Student: This site on a Vibrio DUF4019 domain-containing protein mixes oily and charged side chains with exposed backbone. How can a nanobody cover the oily parts without stranding polar groups away from water?

The target is: MLNEQTATRLDVQQNDSLQWLKIVDLQHYQQSWEKASDYFQSQISQSDWVDAVSAVRSSIGELVSRDITMSKPVTPLSDAPEGEYNQCQYKSTFSQGEFIETVTLLKENGDWKVVGYFVK

The starting nanobody is: QVQLQESGGGLVQPGGSLRLSCAASGSTISDNRVGWYRQAPGKQREPVAISFTEDKTAYAEPVKGRFTISRDNAQNKVYLQMNSLKPEDTAVYYCWLLGNEPSRLSWGQGTQVTVSS

Predicted structure:
């Protein structure tokens, strides 16, 4: 069960990360691209994103559980837009094994939007 | 800019084997997810295999037990060993690399694999 410090960290842009991940979990990959940041959309086409994320998610199977392990501000990579970035990491169990999910968010026009999703 | 070049495709009889190779430049595969897709005529591109790390991999159900993905981080190459090939495996096979931040997908140009008697 999550303690109060973990719940407070869940208030640090995690609601937006989890909402986006739910779209991915439902295999609504086109929508996940549409809901991502403008920056994300400028770096990968919708069709390429659908191909990439469906390959990753079909290979690891269905989500069993997801537990947040980190949420912190990060410095963007070179050539990224200036702005506020946050990174959320999860220890996640899928039917094919355990993985670490990392979601990176950028604050665009007052809303936290995804700029990256990595599974290892 | 990442560039991927596949090789090793060809014509093979059912039950045969092929080994595909993918050379990457412009980025290192060690920090990225890499894998293989295929596209048969008139069908959508479908995943075949993905390598998350040197030791963590996943496969599409139709190829489990027959195909093996591997990587050589030192040579910056990805391989797909395809055994017990079936006519249904006939497709253009593409290497791909998925960057982390931002998420950016790079594709190779593809290599044809034809399985027929």
């Amino acid at each position: 069960m999550l303690n109060e410090q973990t719940a407070t960290r869940l208030d640090v842009q995690q609601n937006d990360s989890l909402q986006w991940l739910k779209i991915v979990d439902l295999q609504h990959y086109q929508q996940s691209w549409e809901k991502a940041s403008d920056y994300f959309q400028s770096q990968i086409s919708q069709s390429d994103w659908v191909d990439a994320v469906s390959a990753v998610r079909s290979s690891i199977g269905e989500l069993v559980s997801r537990d947040i392990t980190m949420s912190k501000p990060v410095t963007p990579l070179s050539d990224a837009p200036e702005g506020e970035y946050n990174q959320c990491q999860y220890k996640s169990t899928f039917s094919q094994g355990e993985f670490i999910e990392t979601v990176t968010l950028l604050k665009e026009n007052g809303d936290w939007k995804v700029v990256g999703y990595f599974v290892k | 800019q990442v560039q991927l070049q596949e090789s090793g495709g060809g014509l093979v009889q059912p039950g045969g084997s092929l080994r595909l190779s993918c050379a990457a430049s412009g980025s290192t595969i060690s920090d990225n997810r890499v894998g293989w897709y295929r596209q048969a005529p008139g069908k959508q591109r479908e995943p075949v295999a993905i390598s998350f790390t040197e030791d963590k991999t996943a496969y599409a159900e139709p190829v489990k037990g027959r195909f093996t993905i591997s990587r050589d981080n030192a040579q910056n190459k990805v391989y797909l060993q395809m055994n017990s090939l079936k006519p249904e495996d006939t497709a253009v096979y593409y290497c791909w690399l998925l960057g982390n931040e931002p998420s950016r997908l790079s594709w190779g140009q593809g290599t044809q694999v034809t399985v027929s008697s």

Tutor: Binding strength goes unmeasured here, so every structure and outcome is a computed prediction. Numbering runs sequentially along each chain, not by an antibody scheme, and all mutations are in the nanobody.

Student: Ala58 in CDR2 rests against the target's Ser59. Should I expect Ala58Gly to boost binding?

Tutor: Yes, a boost is likely, and this becomes the working design. Gly58 hardly reaches that serine, but the nanobody's Tyr37 gains a hydrogen bond to target Ser54, and its Trp96 meets target Ala55. Removing the methyl may let that helix settle closer.

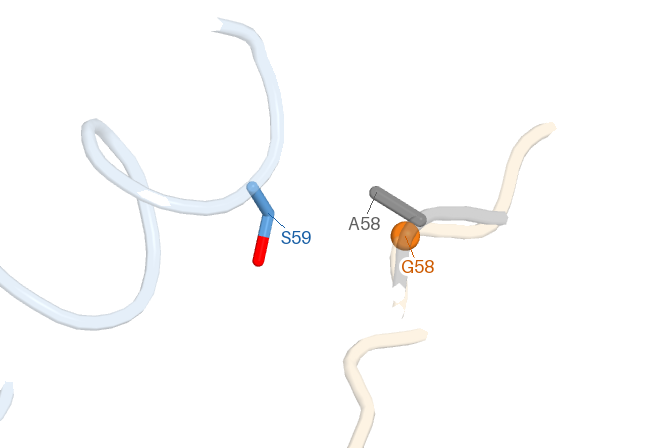
Ala58Gly beside target Ser59, with the old side chain gray, the new residue orange and the target blue. Each close-up shows one of several predicted models, with close polar atoms joined by dashes; the text counts only contacts that most of the models share.

Student: Leu98 in CDR3 lies against target Ala52. Tell me what Leu98Gln does to affinity.

Tutor: It lowers predicted affinity, so leucine stays. Glutamine only grazes target Trp49, Tyr117 and Phe118, and the contacts just gained disappear. A polar amide probably suits these oily surroundings poorly.

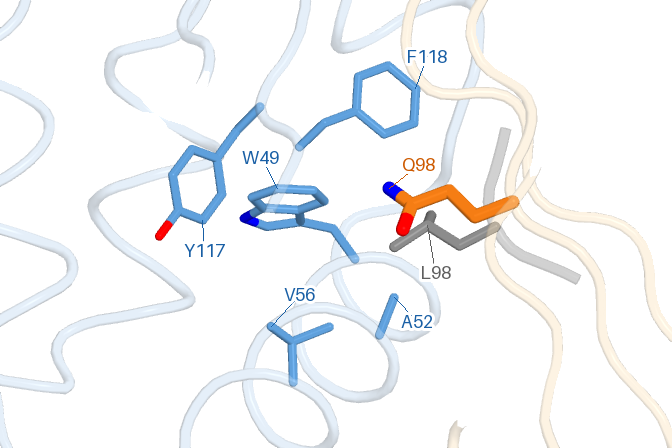
Leu98Gln with target Trp49, Ala52, Val56, Tyr117 and Phe118.

Student: Glu101 in CDR3 hydrogen-bonds to target Gln87 and Thr104. In short, what is the expected effect of Glu101Ser?

Tutor: Essentially none, and the working design stands. Serine keeps the bond to target Thr104 but loses Gln87, while the nanobody's Arg45 gains a salt bridge to target Asp48. The glutamate's charge seems dispensable.

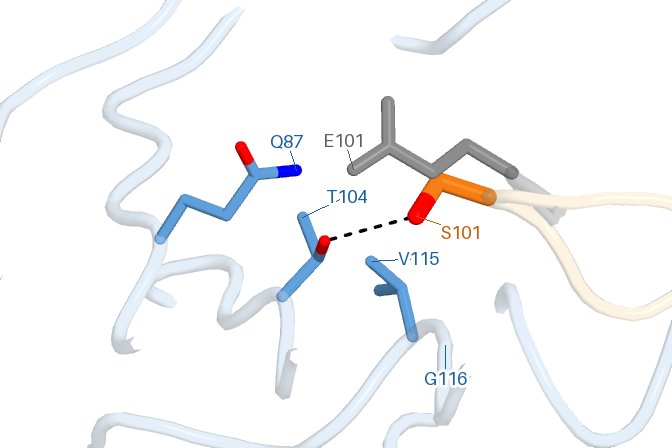
Glu101Ser with target Gln87, Thr104, Val115 and Gly116.

Student: In CDR3, Asn100 touches target Phe118, and Pro102 touches target Tyr39 and Gln43. Would Asn100Ser + Pro102Leu lose grip?

Tutor: Yes, the predicted grip loosens, so neither is kept. The complex has no reliable placement from which to read contacts. Losing proline could relax the loop, but the mutations' effects cannot be separated.

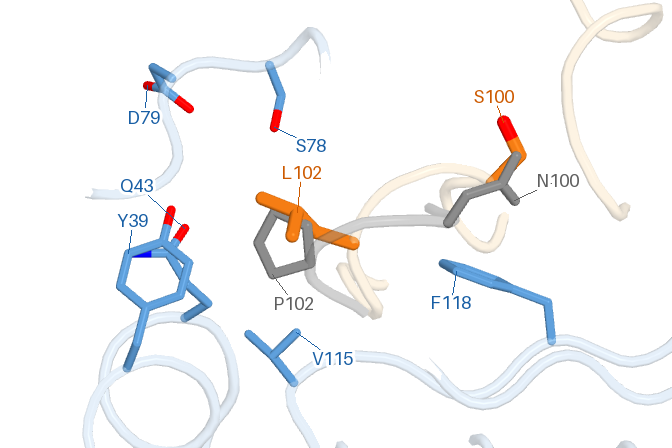
Asn100Ser + Pro102Leu with target Tyr39, Gln43, Val115 and Phe118.

Student: Lys56 in CDR2 hydrogen-bonds to the backbone of target Glu98 and lies along Phe99. Should I expect a boost from Lys56Tyr?

Tutor: No, expect a steep decline, so lysine remains. The variant's position on the target is uncertain. Plausibly, a rigid ring cannot replace a flexible chain that offers both carbon for packing and an amine for bonding.

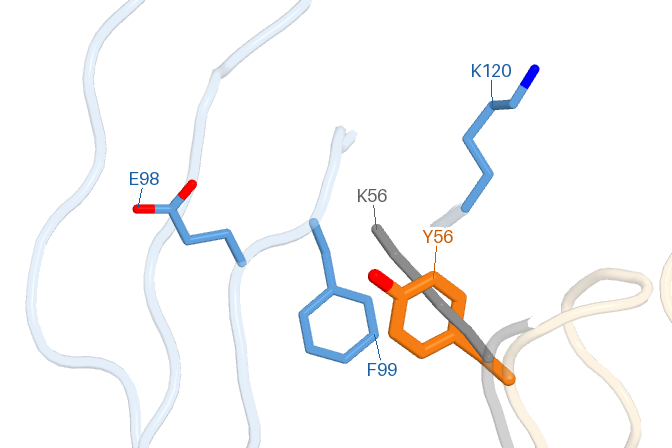
Lys56Tyr with target Glu98, Phe99 and Lys120.

Student: Leu105 in CDR3 nestles against target Ile44, Asp48 and Ala52. What does Leu105Trp do to affinity?

Tutor: It lowers predicted affinity sharply and is dropped. No dependable binding geometry emerges, though the indole may simply be too bulky beside this helix.

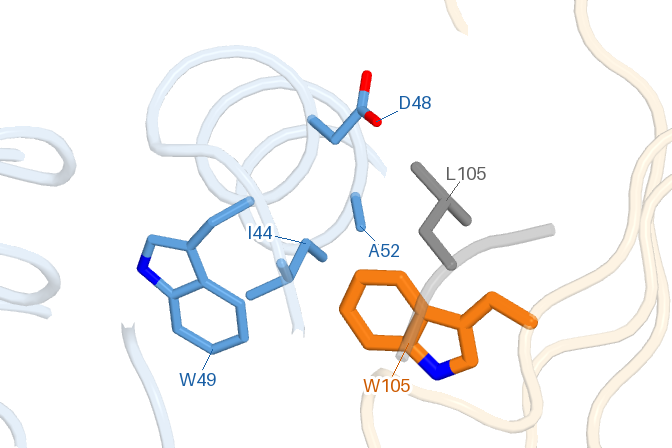
Leu105Trp with target Ile44, Asp48, Trp49 and Ala52.

Student: In CDR1, Asp31 grazes target Phe118, while Arg33 packs against that ring and hydrogen-bonds to the backbone of target Tyr117. What is the expected effect of Asp31Glu + Arg33Leu?

Tutor: The pair is expected to enhance binding greatly, and both join the working design. Glu31 remains peripheral, and Leu33 keeps the ring contact without the hydrogen bond. Covering Phe118 without burying a charge may help, though neither mutation is tried alone.

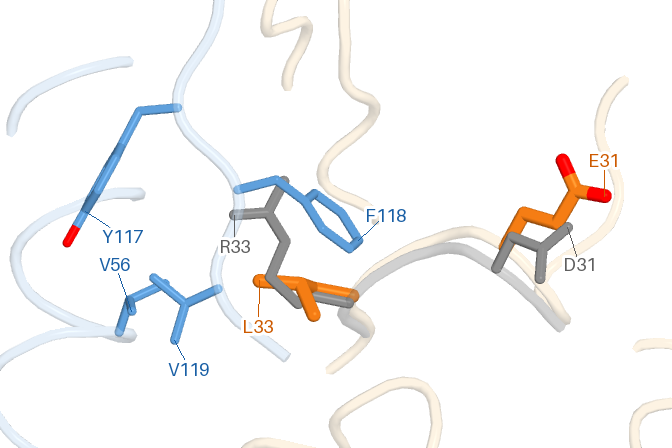
Asp31Glu + Arg33Leu with target Val56, Tyr117, Phe118 and Val119.

Student: Asn100 still meets target Phe118, and Leu105 meets target Asp48 and Ala52. Would Asn100Phe + Leu105Lys lose grip?

Tutor: Yes, the modelled grip loosens greatly, and both are discarded. Phe100 spreads over target Thr102, Gly116, Tyr117 and Phe118, and Lys105 bonds to the backbone of target Asp48. However, the nanobody's Trp96 and Trp107 lose packing against the helix. Partly burying lysine could be costly, but either mutation might be responsible.

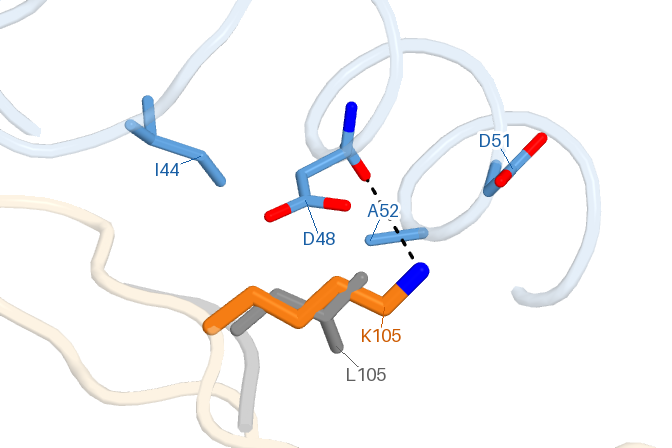
Leu105Lys with target Ile44, Asp48, Asp51 and Ala52.

Student: Arg104 in CDR3 packs against target Gln43 and hydrogen-bonds to it. Should I expect Arg104Leu to boost binding?

Tutor: No, expect a large decline, so arginine stays. Leucine still touches Gln43 but cannot hydrogen-bond through its side chain, and the nanobody's Ser103 loses target Trp49. Arginine's polar tip may help position the loop.

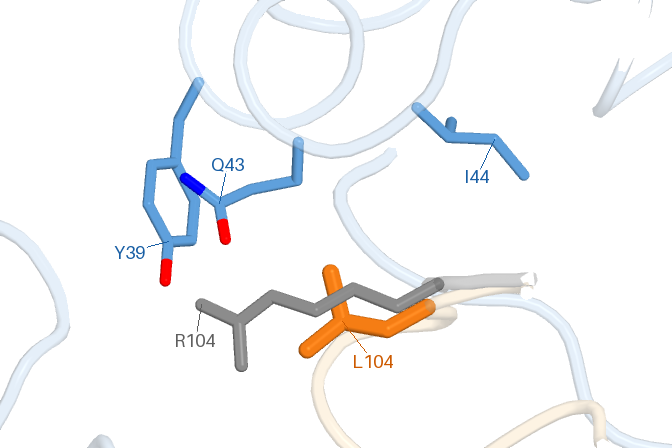
Arg104Leu with target Tyr39, Gln43 and Ile44.

Student: Leu98 still sits against target Ala52. Tell me what Leu98Tyr does to affinity.

Tutor: It raises predicted affinity and enters the working design. Tyrosine keeps Ala52, adds target Phe118 and hydrogen-bonds to the backbone of target Tyr117. The ring seems to span helix and strand, outweighing some lost contacts elsewhere in CDR3.

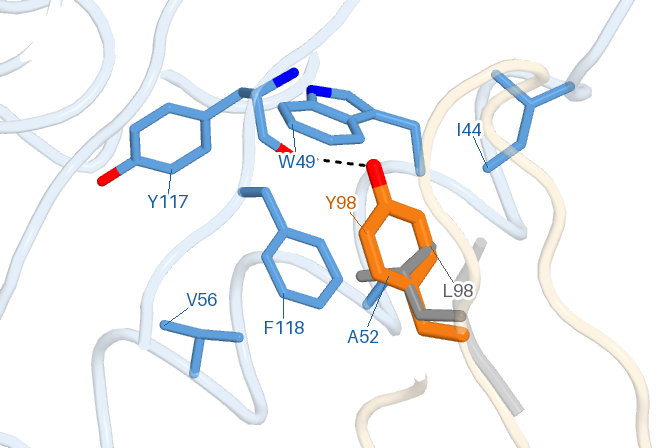
Leu98Tyr with target Ile44, Trp49, Ala52, Val56, Tyr117 and Phe118.

Student: Thr53 in CDR2 touches target Phe118, and Tyr98 makes the contacts you just described. Briefly, what should Thr53Asp + Tyr98Arg do?

Tutor: It is expected to diminish binding greatly, so neither is adopted. Asp53 finds no lasting contact. Arg98 keeps the backbone bond but loses the packing against target Ala52 and Phe118. Both mutations put charge near Phe118 and uncover it, so either could hurt.

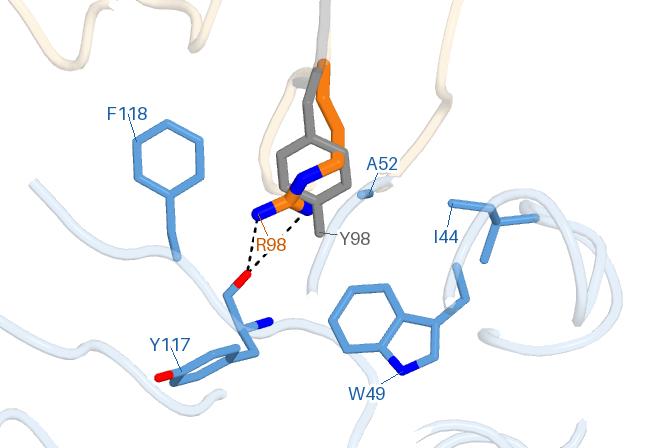
Tyr98Arg with target Ile44, Trp49, Ala52, Tyr117 and Phe118.

Student: Glu101 now touches target Leu77 and hydrogen-bonds to target Thr104. Would Glu101Thr lose grip?

Tutor: No, the predicted grip stays about the same, and glutamate is retained. Threonine also bonds to target Thr104. As with serine, a small hydroxyl-bearing side chain appears sufficient.

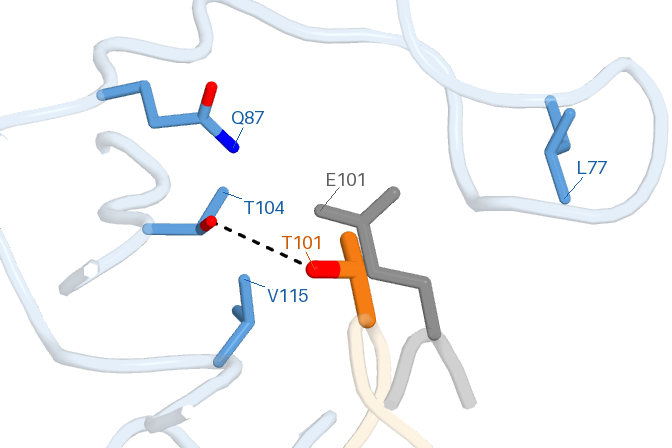
Glu101Thr with target Leu77, Gln87, Thr104 and Val115.

Student: Leu105 lies against target Asp48 and Ala52. Should I expect Leu105Arg to boost binding?

Tutor: No, expect a severe decline, so leucine stays. Arginine forms no salt bridge with Asp48 and only brushes target Phe40 and Ile44, while the nanobody's Trp107 loses its hydrogen bond to Asp48. Taken with tryptophan and lysine, this suggests a spot suited to something compact and nonpolar.

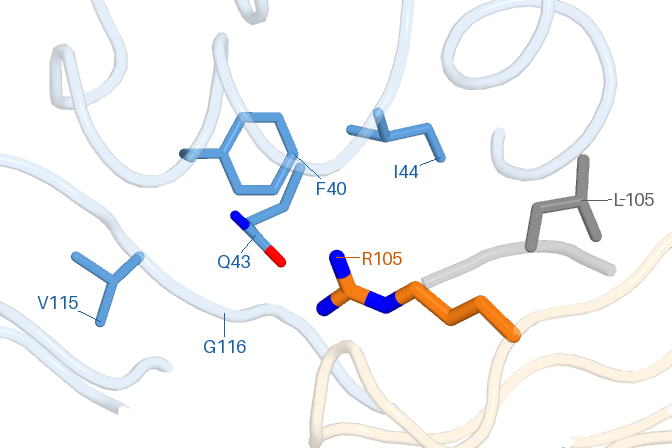
Leu105Arg with target Phe40, Gln43 and Ile44, the old binder overlaid on the new pose.

Student: Tyr59 in CDR2 skims target Ser59, while Tyr98 bridges target Ala52 and Phe118 and bonds to the Tyr117 backbone. What does Tyr59Asp + Tyr98Thr do to affinity?

Tutor: It lowers predicted affinity substantially, so both tyrosines remain. Asp59 has no stable partner, and Thr98 scarcely reaches Ala52 or Phe118. Threonine is probably too short, although the aspartate may contribute.

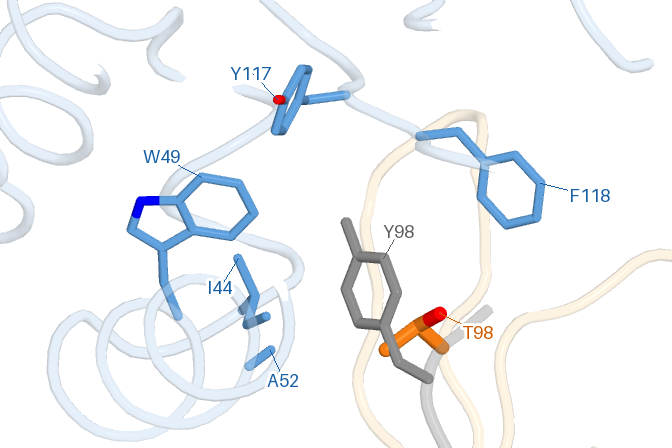
Tyr98Thr with target Ile44, Trp49, Ala52, Tyr117 and Phe118.

Student: Glu31 only grazes target Phe118. What is the expected effect of Glu31Gly?

Tutor: Little or none, so the working design is unchanged. Glycine is equally peripheral, which points toward Leu33 as the source of the earlier CDR1 gain. The nanobody's Tyr98 also loses its backbone bond without evident cost, suggesting that its packing matters more.

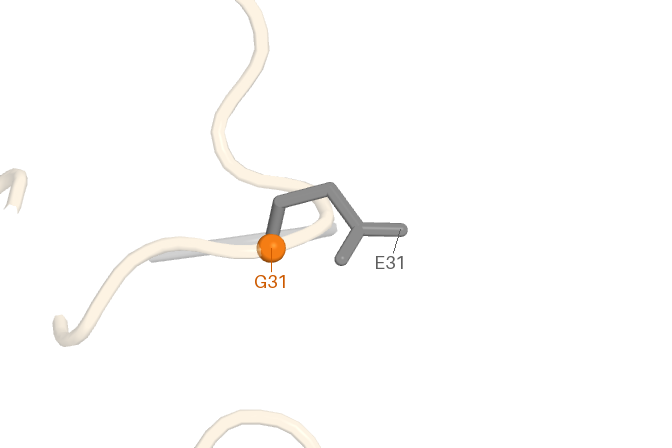
Glu31Gly, with no target residue near enough to draw.

Student: Asn100 rests on target Phe118. Would Asn100Gln lose grip?

Tutor: No, the computed grip is about the same, and asparagine stays. Glutamine touches the same ring, so there seems to be room for a slightly longer amide.

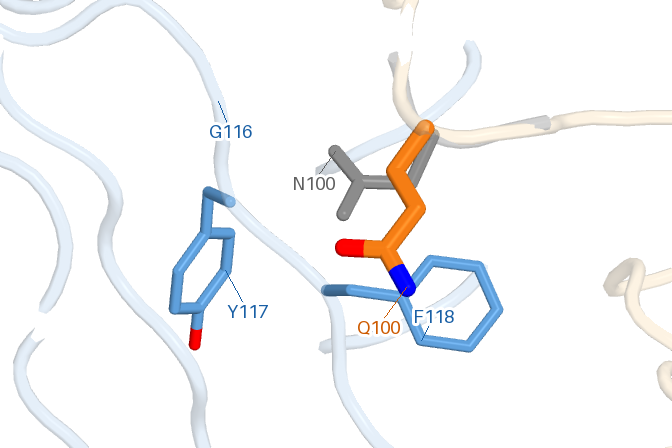
Asn100Gln with target Gly116, Tyr117 and Phe118.

Student: Leu33 also lies against target Phe118. Should I expect Leu33Tyr to boost binding?

Tutor: No, expect a large decline, so leucine is kept. Tyrosine adds target Val56 and Val119, including a hydrogen bond to the Val119 backbone, but the nanobody's Phe52 loses Val119. Like the original arginine, it may be too large or polar here, despite bonding to the strand.

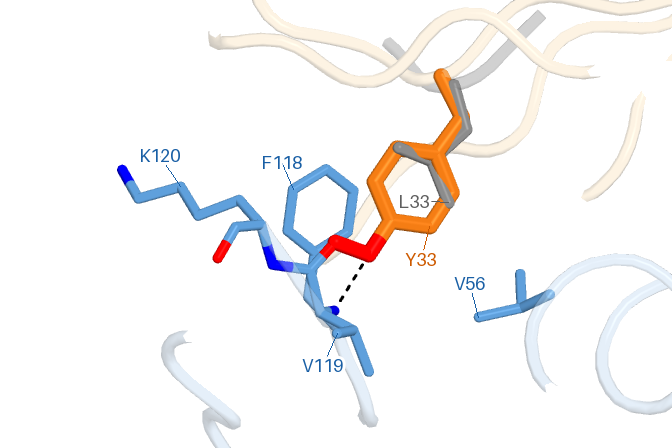
Leu33Tyr with target Val56, Phe118, Val119 and Lys120.

Student: Phe52 in CDR2 covers target Val56, Ile60, Phe99 and Val119, and Tyr59 skims target Ser59. Tell me what Phe52Leu + Tyr59Trp does to affinity.

Tutor: It lowers predicted affinity, and neither is kept. Leu52 holds Phe99 and Val119 and meets target Lys120, but gives up Val56 and Ile60. Trp59 remains marginal. Underfilling the oily patch is a plausible cause, though the pairing leaves that open.

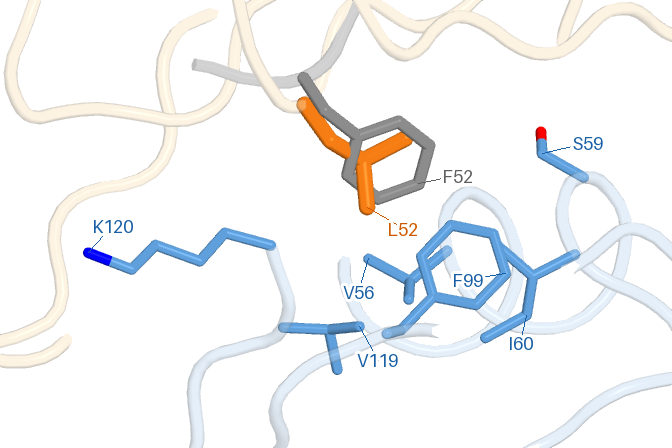
Phe52Leu with target Val56, Ser59, Ile60, Phe99, Val119 and Lys120.

Student: Which design comes out best overall?

Tutor: The one carrying Asp31Glu + Arg33Leu + Ala58Gly + Leu98Tyr. It is predicted to bind far better than the start, with a confidently modelled interface.

Its sequence is: QVQLQESGGGLVQPGGSLRLSCAASGSTISENLVGWYRQAPGKQREPVAISFTEDKTGYAEPVKGRFTISRDNAQNKVYLQMNSLKPEDTAVYYCWLYGNEPSRLSWGQGTQVTVSS

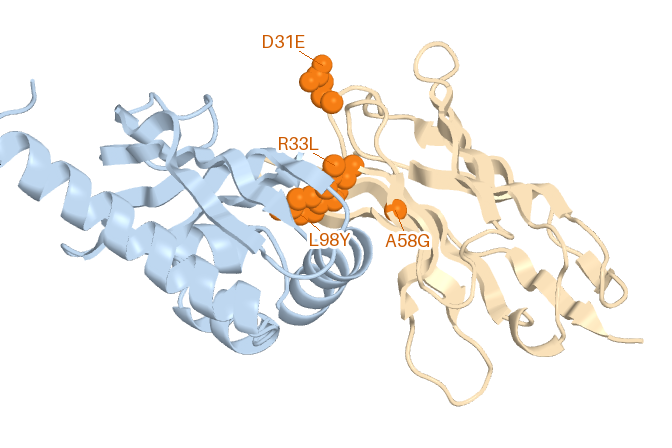
The final complex, with the target pale blue, the nanobody pale orange and side chains that differ from the start as orange spheres.

Student: So what does this target want from a binder?

Tutor: The predictions favor well-fitted nonpolar cover around target Phe118 and the neighboring helix. On the nanobody, that means leucine at 33, tyrosine at 98, a compact leucine at 105, glycine at 58 and probably phenylalanine at 52. They also favor keeping Lys56 for the target's Glu98 backbone and Phe99, and Arg104, which may position CDR3 near target Gln43. The nanobody's Tyr37 and Trp107 add hydrogen bonds to the helix.

Nanobody position 31 looks tolerant, 100 accepts either amide, and 101 accepts glutamate, serine or threonine. The predictions argue against bulk or positive charge at 105, large polar side chains at 33, and polar or charged replacements for the ring at 98. Extra contacts or hydrogen bonds alone do not make up for a poor fit in these models.